# Fitting an antibody Fv to a basic site on a DUF1905 protein

This site poses a mixed chemical problem. Exposed phenylalanines need nonpolar cover, but they lie among arginines, lysines and glycine-rich loop backbone that need water or hydrogen-bond partners. The target is a DUF1905 domain-containing protein from Clavibacter, possibly just one domain of it.

Target: MDDDLPLDFTAPLEVWEARREFMTSVTVPVELGGMLQELGEAGRRGFGSVPVRVRVGLTTWRTSVFPKGDGTWMLPVKRAVRDAQALEVGGPVHVHLEPLG

Starting Fv: VH: EVQLVESGGGLVQPGGSLRLSCAASGFTFSNYRMTWVRQAPGKGLEWVSVIFENGSTYYADSVKGRFTISRHNSKNTLFLQMNSLRAEDTAVYYCARFDNTGSMDVWGQGTTVTVSS VL: DIQMTQSPSSLSASVGDRVTITCRASQSIFNKLNWYQQKPGKAPKLLIFAADLLGTGAPSRFSGSGSGTDFTLTISSLQPEDFATYYCQQNYNAESITFGQGTKLEIK

Computed backbone of the complex, before any changes:
């Protein structure tokens, strides 16, 4: 089966919103940002976010990635995922992304 | 502190014109897509117009050809020029910004426009 | 334009109840749906974005779900301060933004 689009990367878990300590994210690196930018602009959507299916370890879920303005993208990681995979702020997260239309 | 403050509302006769302003502070205005949303008394939210970071503009059908959205990035100000006003344009007019998630994360408190003879 | 239809138009519920409000899009918008809360006399406040992500300052008793055309907002245990009108809004088409007609939630 063709697997050309999946994005794999490792990035540290970061606090996403300073006011809510339970909200975390990972930054999708600039090397992968070009494809996300192209997908976000497709179909004249205008807002740039890209719907994704995400896998971290044994946990799979759906969310969006959002542009950060510097060529990188923000992937939200909910507390349930953090707890299920024992993720720690500052620790590495190995991410498999699959863009959804 | 991020703030949006609308002004310019008032009473105007049908067929008249009014210019609304929205003063932005606490963020880099030119980097954000800005919008006007209105609410008639006792009614729901109705999107009016949007202006993109690059100056592109779009309008709801109900106001197209009568309203013009614009921005002065150096003055941190969003505008809505409203011409050929009708009674159904009576509403509270909010300005809002879109964040990078495509949501209206900051709203002003609104300015009231009343179109009545 | 993408029409957004909310159901119900209004409802009454008691403190502690689980409340569900629905929103249907006239075409697929993937997960590009936001929820706003508006209390009387106030500007709307973002609650949920991207169908299921909590906005800044939204209490954790609020949750969103859905994709495609059918979306729900759930309040797991209704509180007195949740008396408000709730609006869904699609941001799939940034050139023609639309809101649902609103759902007024009254606390018994």
């Amino acid at each position: 089966m063709d697997d050309d689009l999946p994005l794999d990367f490792t990035a540290p878990l970061e606090v996403w919103e300073a006011r809510r300590e339970f909200m975390t994210s990972v930054t999708v690196p600039v090397e992968l940002g070009g494809m996300l930018q192209e997908l976000g602009e497709a179909g004249r959507r205008g807002f740039g976010s890209v719907p994704v299916r995400v896998r971290v370890g044994l946990t799979t879920w759906r969310t969006s990635v959002f542009p950060k303005g510097d060529g990188t993208w923000m992937l939200p990681v909910k507390r349930a995922v953090r707890d299920a995979q024992a993720l720690e702020v500052g620790g590495p997260v190995h991410v498999h992304l699959e863009p959804l239309g | 502190e991020v703030q949006l403050v609308e002004s310019g509302g008032g009473l105007v006769q049908p067929g008249g014109s009014l210019r609304l302003s929205c003063a932005a502070s606490g963020f880099t205005f030119s980097n954000y897509r800005m919008t006007w949303v209105r609410q008639a008394p006792g009614k729901g939210l109705e999107w009016v117009s949007v202006i993109f970071e690059n100056g592109s503009t779009y309008y709801a059908d109900s106001v197209k050809g009568r309203f013009t959205i614009s921005r002065h990035n150096s003055k941190n100000t969003l505008f809505l020029q409203m011409n050929s006003l009708r009674a159904e344009d009576t509403a509270v007019y909010y300005c809002a910004r879109f964040d990078n998630t495509g949501s209206m994360d900051v709203w002003g408190q609104g300015t009231t426009v009343t179109v009545s003879s | 334009d993408i029409q957004m239809t909310q159901s119900p138009s209004s409802l009454s519920a008691s403190v502690g109840d689980r409340v569900t409000i629905t929103c249907r899009a006239s075409q697929s918008i993937f997960n590009k749906l936001n929820w706003y809360q508006q209390k009387p006399g106030k500007a709307p406040k973002l609650l949920i974005f991207a169908a299921d992500l909590l906005g800044t300052g939204a209490p954790s008793r609020f949750s969103g779900s859905g994709s495609g055309t059918d979306f729900t907002l759930t309040i797991s245990s209704l509180q007195p301060e949740d008396f408000a009108t709730y609006y869904c809004q699609q941001n799939y088409n940034a050139e023609s933004i639309t809101f649902g007609q609103g759902t007024k939630l009254e606390i018994k």

All structures and effects on binding here come from computed models of the complex, not from measurement. Numbering is sequential along each chain, not by an antibody scheme. Binder residues are marked VH or VL, and each variant is made from, and compared with, the best design so far, called the working design.

## 1. VL I97→V

VL I97, in CDR-L3, only grazes target F47. Shortening it is predicted to be harmless, and the working design stays unchanged. Valine makes no consistent contact, so the extra methyl group probably contributes little here.

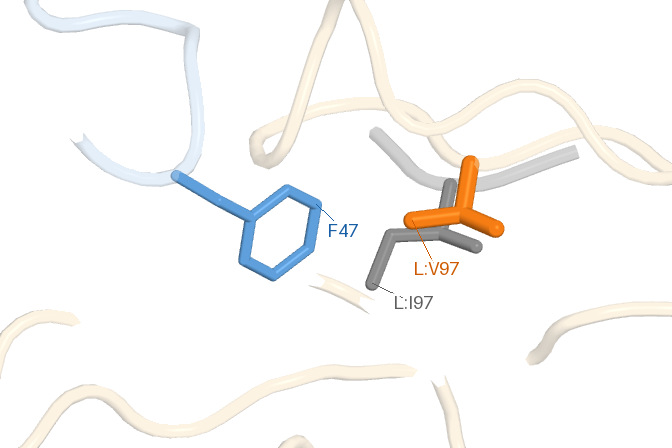
VL I97→V beside target F47, with the old side chain gray, the new one orange and target residues blue. In every panel, a dashed line is a polar contact in that particular model; the text goes by what most predictions agree on, which may be fewer bonds.

## 2. VL K32→R

In CDR-L1, VL K32 hydrogen-bonds to the backbone of target S49 and rests against target P51. The modelled interface improves greatly, and this becomes the working design.

Arginine keeps both contacts and adds target R45 and G46. Its broad, flat guanidinium probably covers the loop well enough to offset the like charge of R45. Meanwhile VH F52 settles against target G43 and R44, and VH R33 moves its backbone hydrogen bond from target G46 to F47.

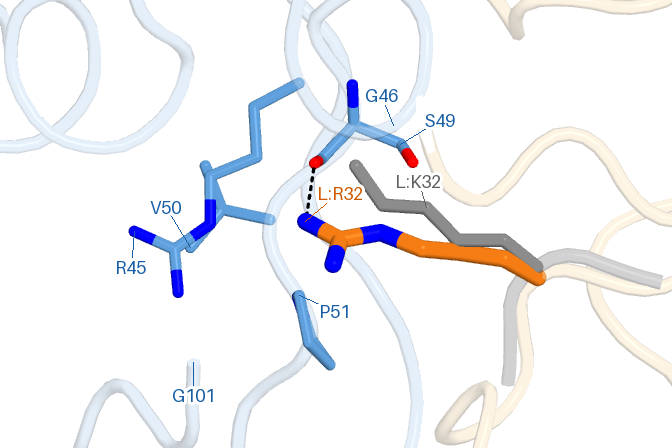
VL K32→R with target R45, G46, S49 and P51.

## 3. VH F98→L with VL N31→Y, L54→I and A94→S

VH F98 (CDR-H3) lies against target F47, and VL N31 hydrogen-bonds to target S64 and the T63 backbone. VL L54 (CDR-L2) has no regular partner, while VL A94 (CDR-L3) touches target R44 and F47 and pairs backbones with R44. Together the substitutions are predicted to be very harmful.

VH L98 still meets target F47 and VL I54 reaches target F22 and M23. However, VL Y31 trades its hydrogen bonds for contact with target R62, VL S94 loses the backbone pairing, and VL F30 leaves the target's C-terminus. The lost polar anchors may matter, but no substitution is isolated.

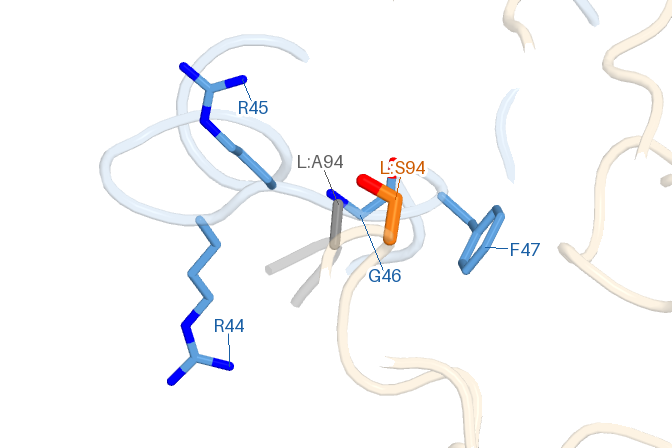
VL A94→S with target R44, R45, G46 and F47.

## 4. VH T101→V and G102→D

Within CDR-H3, VH T101 touches target F66 and VH G102 brushes target F47. The modelled interface deteriorates sharply.

Valine keeps F66, and aspartate contacts F47 and hydrogen-bonds to target S49. Yet VH F52 and Y58 both lose target R44. A carboxylate beside an aromatic ring may be costly to bury, or the loop may need glycine's flexibility.

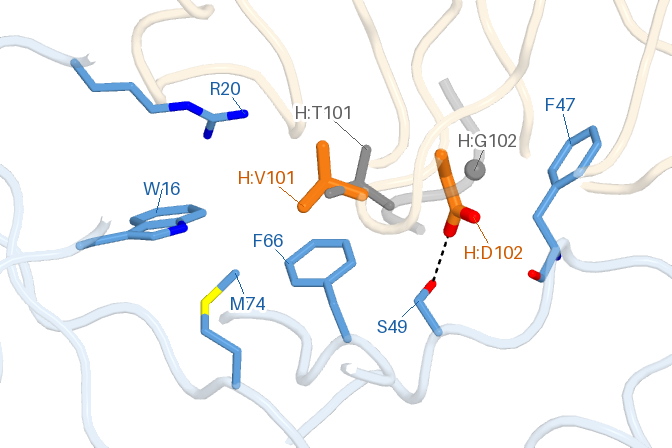
VH T101→V and G102→D with target F47, S49 and F66.

## 5. VH Y58→F with VL L54→K, G55→I and N91→L

VH Y58 (CDR-H2) leans on target R44 and VL N91 (CDR-L3) on target F47, while VL L54 and G55 make no lasting contact. This set is predicted to be strongly harmful.

VH F58 and VL L91 keep those partners, and VL K54 and I55 merely skim target R19. VL N31 loses its bond to target T63, and VL A50 leaves target F66. Added bulk might disturb the VL loops, though the cause remains unclear.

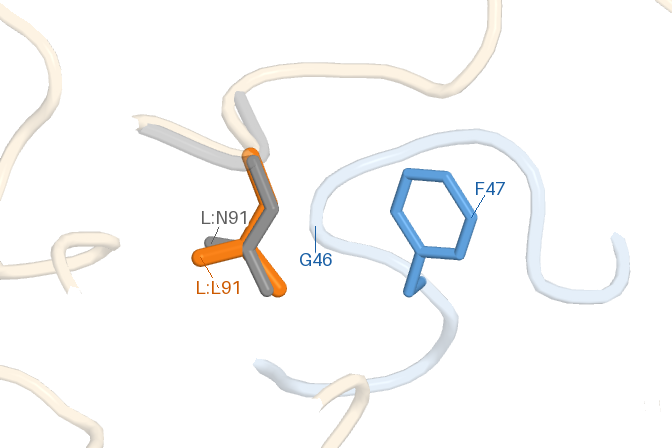
VL N91→L with target G46 and F47.

## 6. VH F98→Y and VL N93→S

VH F98 contacts target F47, and VL N93 (CDR-L3) lightly borders target R44 through F47. The modelled interface deteriorates.

Tyrosine still meets F47, while serine skims only R44 and R45. VH F52 and Y58 again let go of target R44. Either the added hydroxyl or the shorter VL side chain could unsettle the fit around this loop.

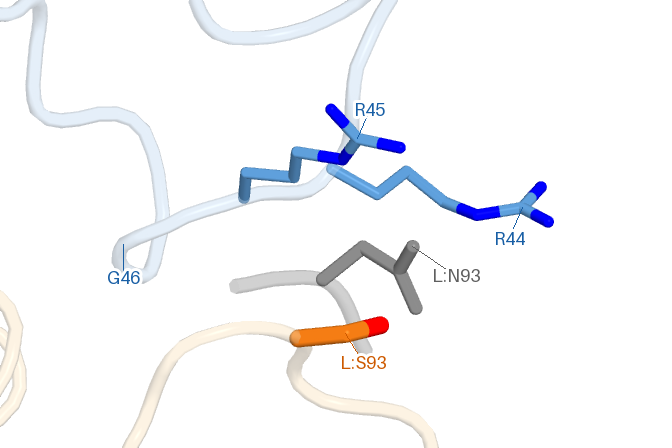
VL N93→S with target R44, R45 and G46.

## 7. VL N31→S and T56→A

VL N31 hydrogen-bonds to target T63 and S64, and VL T56 (CDR-L2) to target R19. The pair is predicted to be harmless, but is not carried forward.

Serine keeps only the S64 bond, and alanine hardly reaches R19. Neither lost bond seems essential, perhaps because water readily replaces them.

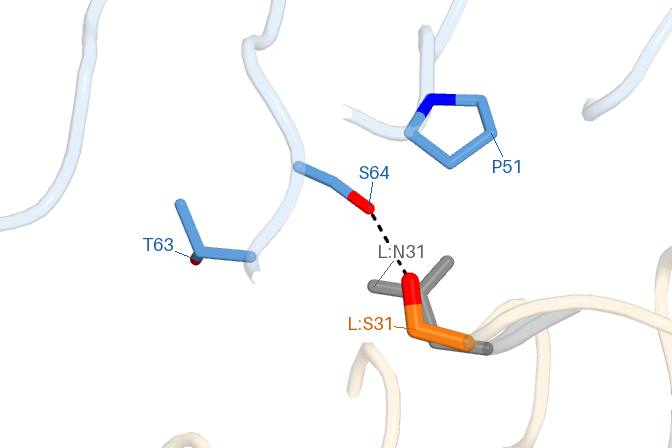
VL N31→S with target P51, T63 and S64.

## 8. VH R33→K

VH R33, in CDR-H1, lies against target F47 and hydrogen-bonds to the backbone of target G43 and F47. The modelled interface holds about level, so arginine stays for now.

Lysine drops the bonds but keeps the F47 contact, which VH V50 now joins. Covering the ring with a long aliphatic stem may matter more than bonding to the backbone.

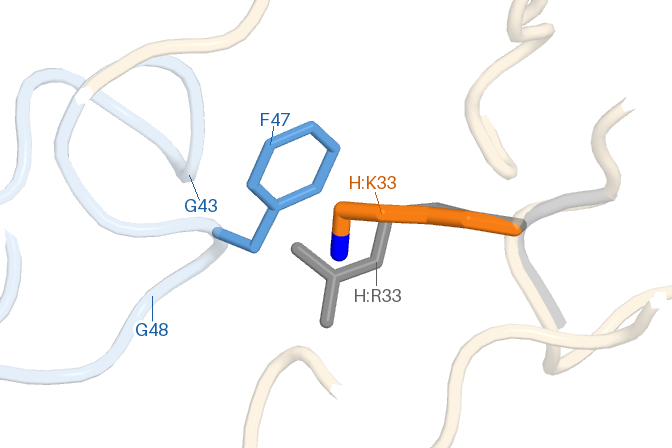
VH R33→K with target G43, F47 and G48.

## 9. VH F98→V, T101→S and G102→D with VL I97→S

VH F98 and VL I97 both contact target F47 in the working design, VH G102 brushes it, and VH T101 touches target F66. The modelled interface deteriorates badly.

VH S101 keeps F66 and VH D102 hydrogen-bonds to target G48 and S49, but VH V98 and VL S97 fall short of F47. The new bonds apparently cannot replace nonpolar cover. As in variant 4, which shares the aspartate, VH F52 and Y58 lose target R44.

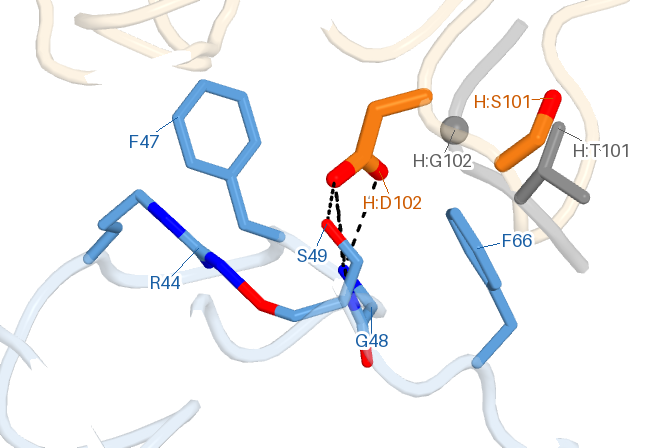
VH G102→D and T101→S with target F47, G48, S49 and F66.

## 10. VL N31→Q and Y92→N

VL N31 bonds to target T63 and S64, while VL Y92 (CDR-L3) pairs backbones with target G46. The change is predicted to be helpful, and both substitutions enter the working design.

Glutamine keeps the T63 backbone bond, gives up S64 and reaches target R62. Asparagine preserves the G46 pairing, which needs no ring. The gain comes despite a lost salt bridge between VL D52 and target K78. Glutamine's reach may be responsible, but so may the smaller residue at VL 92.

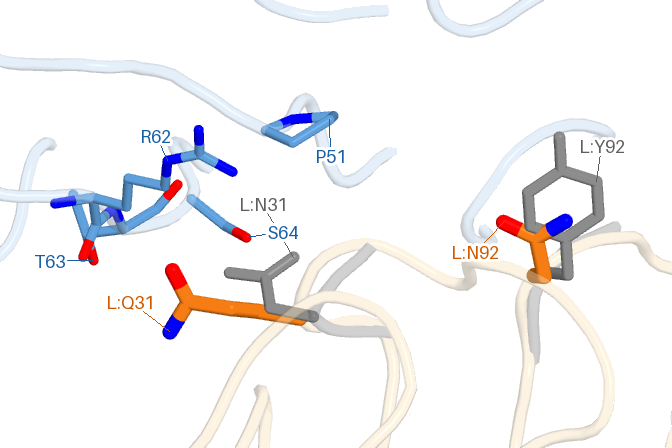
VL N31→Q and Y92→N, shown with target P51, R62, T63 and S64.

## 11. VH R33→K with VL F30→D, Q31→N and R32→K

VH R33 holds target F47. In CDR-L1, VL F30 covers target P51 and L100, VL Q31 meets target R62 and T63, and VL R32 spans target G46, S49 and P51. The modelled interface deteriorates severely.

The Fv docks differently. VL D30 loses touch, VL N31 bonds to target S64, and VL K32 scarcely reaches target S49. VH K33 keeps target F47, but VH F52 leaves that loop. Since VH R33→K alone is predicted to be harmless, CDR-L1 is the likelier culprit.

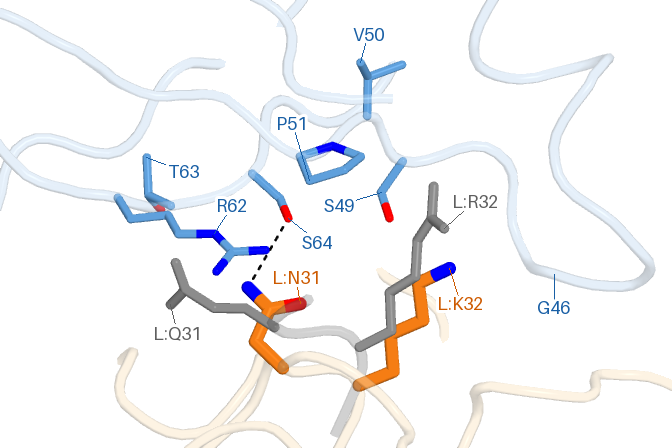
VL R32→K and Q31→N with target S49, P51, R62, T63 and S64.

## 12. VL F30→R and T56→V

VL F30 sits against target P51 and L100, and VL T56 touches target R19 and hydrogen-bonds to R20. The predicted effect is very harmful.

Arginine retains only P51, and valine only R19. The binding orientation changes, and VH F52 loses target G43 and R44. Variant 7 tolerates removing the VL T56 hydroxyl, which points tentatively to a charge suiting the P51/L100 patch less well than phenylalanine.

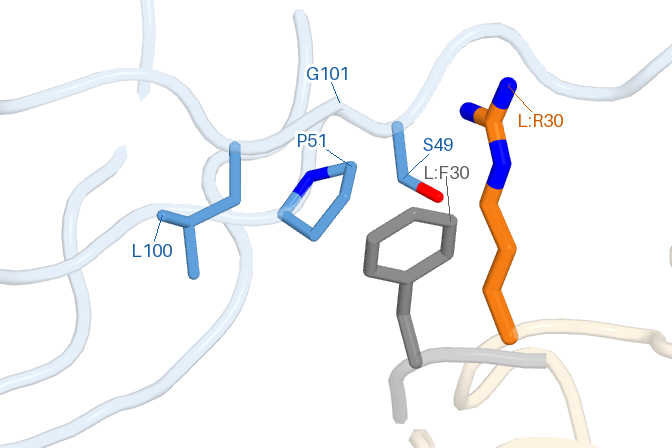
VL F30→R with target P51, L100 and G101.

## 13. VH R33→K and F98→I with VL F30→Y and R32→K

VH R33 and F98 flank target F47, VL F30 covers target P51 and L100, and VL R32 engages target G46, S49 and P51. Here the modelled interface deteriorates markedly.

Both new VH residues still touch F47. VL Y30 loses L100, and VL K32 gives up arginine's contacts and ends up near the like charge of target R44. Given variant 2, that reversal is a plausible main cause.

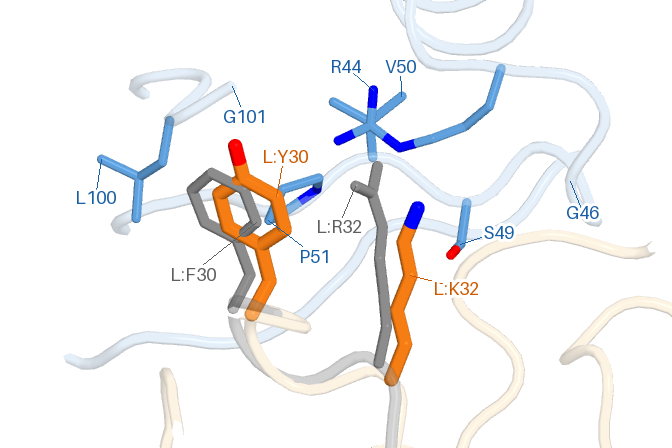
VL R32→K and F30→Y with target R44, S49, P51 and L100.

## 14. VH R33→Y

VH R33 touches target F47 and hydrogen-bonds to its backbone. Tyrosine is predicted to be harmful.

It keeps the F47 contact and bonds to target R44 instead. Lysine loses the backbone bond without penalty, so the ring's rigid shape or the missing positive charge is a likelier explanation.

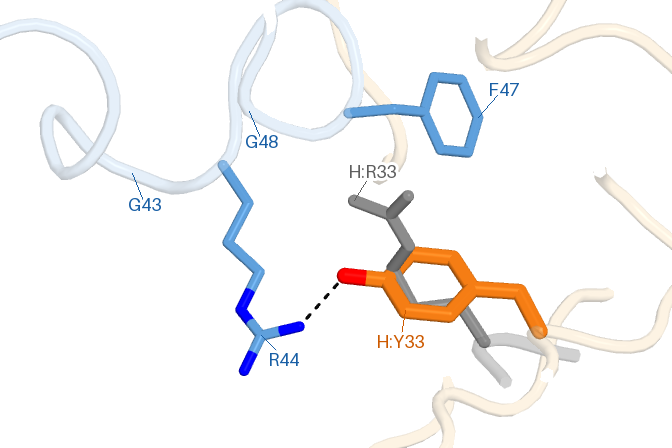
VH R33→Y with target G43, R44 and F47.

## 15. VL Q31→T and N92→Y

VL Q31 contacts target R62 and the T63 backbone, and VL N92 pairs backbones with target G46. With both replaced, the modelled interface deteriorates.

Threonine bonds only to target S64. Tyrosine keeps the G46 pairing and adds a bond to target R45, and the salt bridge from VL D52 to target K78 returns. This roughly undoes variant 10, again without separating the positions.

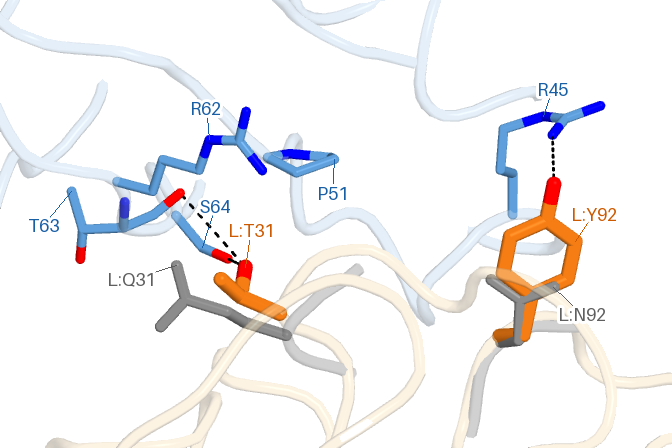
VL Q31→T and N92→Y with target R45, R62, T63 and S64.

## 16. VH R33→K, F52→Y and F98→I with VL I97→V

All these residues border target F47, and VH F52 (CDR-H2) also touches target G43 and R44. The combination is predicted to be helpful and becomes the working design.

Every replacement keeps F47, and VH V50 joins them. VH Y52 gives up R44 but hydrogen-bonds to the G43 backbone. VH R33→K and VL I97→V are each neutral alone in earlier backgrounds, so the tyrosine's bond or repacking around VH I98 may explain the gain.

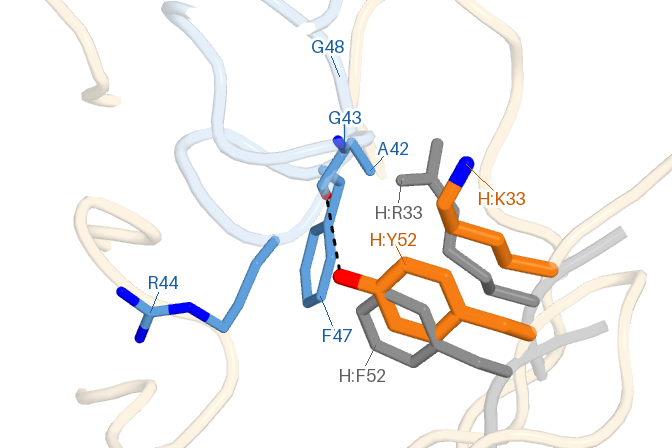
VH F52→Y and R33→K with target G43, R44 and F47.

## What the predictions favor

Variant 16 is the best overall, with a confidently modelled interface far better than the starting one. It carries VH K33, Y52 and I98 with VL Q31, R32, N92 and V97.

Final Fv: VH: EVQLVESGGGLVQPGGSLRLSCAASGFTFSNYKMTWVRQAPGKGLEWVSVIYENGSTYYADSVKGRFTISRHNSKNTLFLQMNSLRAEDTAVYYCARIDNTGSMDVWGQGTTVTVSS VL: DIQMTQSPSSLSASVGDRVTITCRASQSIFQRLNWYQQKPGKAPKLLIFAADLLGTGAPSRFSGSGSGTDFTLTISSLQPEDFATYYCQQNNNAESVTFGQGTKLEIK

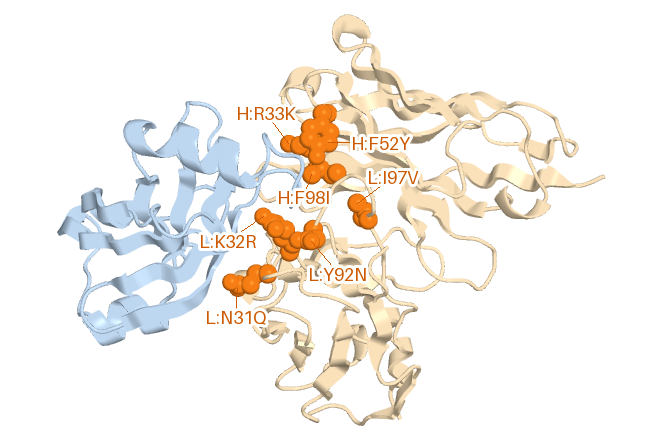
The final complex, with the target pale blue, the binder pale orange and side chains that differ from the start as orange spheres.

The models favor enclosing target F47 with nonpolar surface from VH 33, 50, 52 and 98 and VL 91, 94 and 97. VH 33 suits lysine or arginine, and VH 98 can be phenylalanine or, in the final setting, isoleucine. The adjoining loop takes polar partners: VH Y52 bonds to target G43, VL N93 and A94 bond to target R44, and VL E95 forms a salt bridge with it.

The clearest single preference is arginine at VL 32, across target R45, G46, S49 and P51. Beside it, the predictions favor phenylalanine at VL 30 for target P51 and L100, and glutamine at VL 31 together with asparagine at VL 92. Target F66 stays covered by VH T101 and VL F49, A50 and L53.

Avoid tyrosine at VH 33 and lysine at VL 32. On evidence from combinations only, also avoid charge at VL 30, aspartate at VH 102, and side chains too short to reach target F47. Extra hydrogen bonds do not reliably improve the modelled interface when the surrounding fit is lost.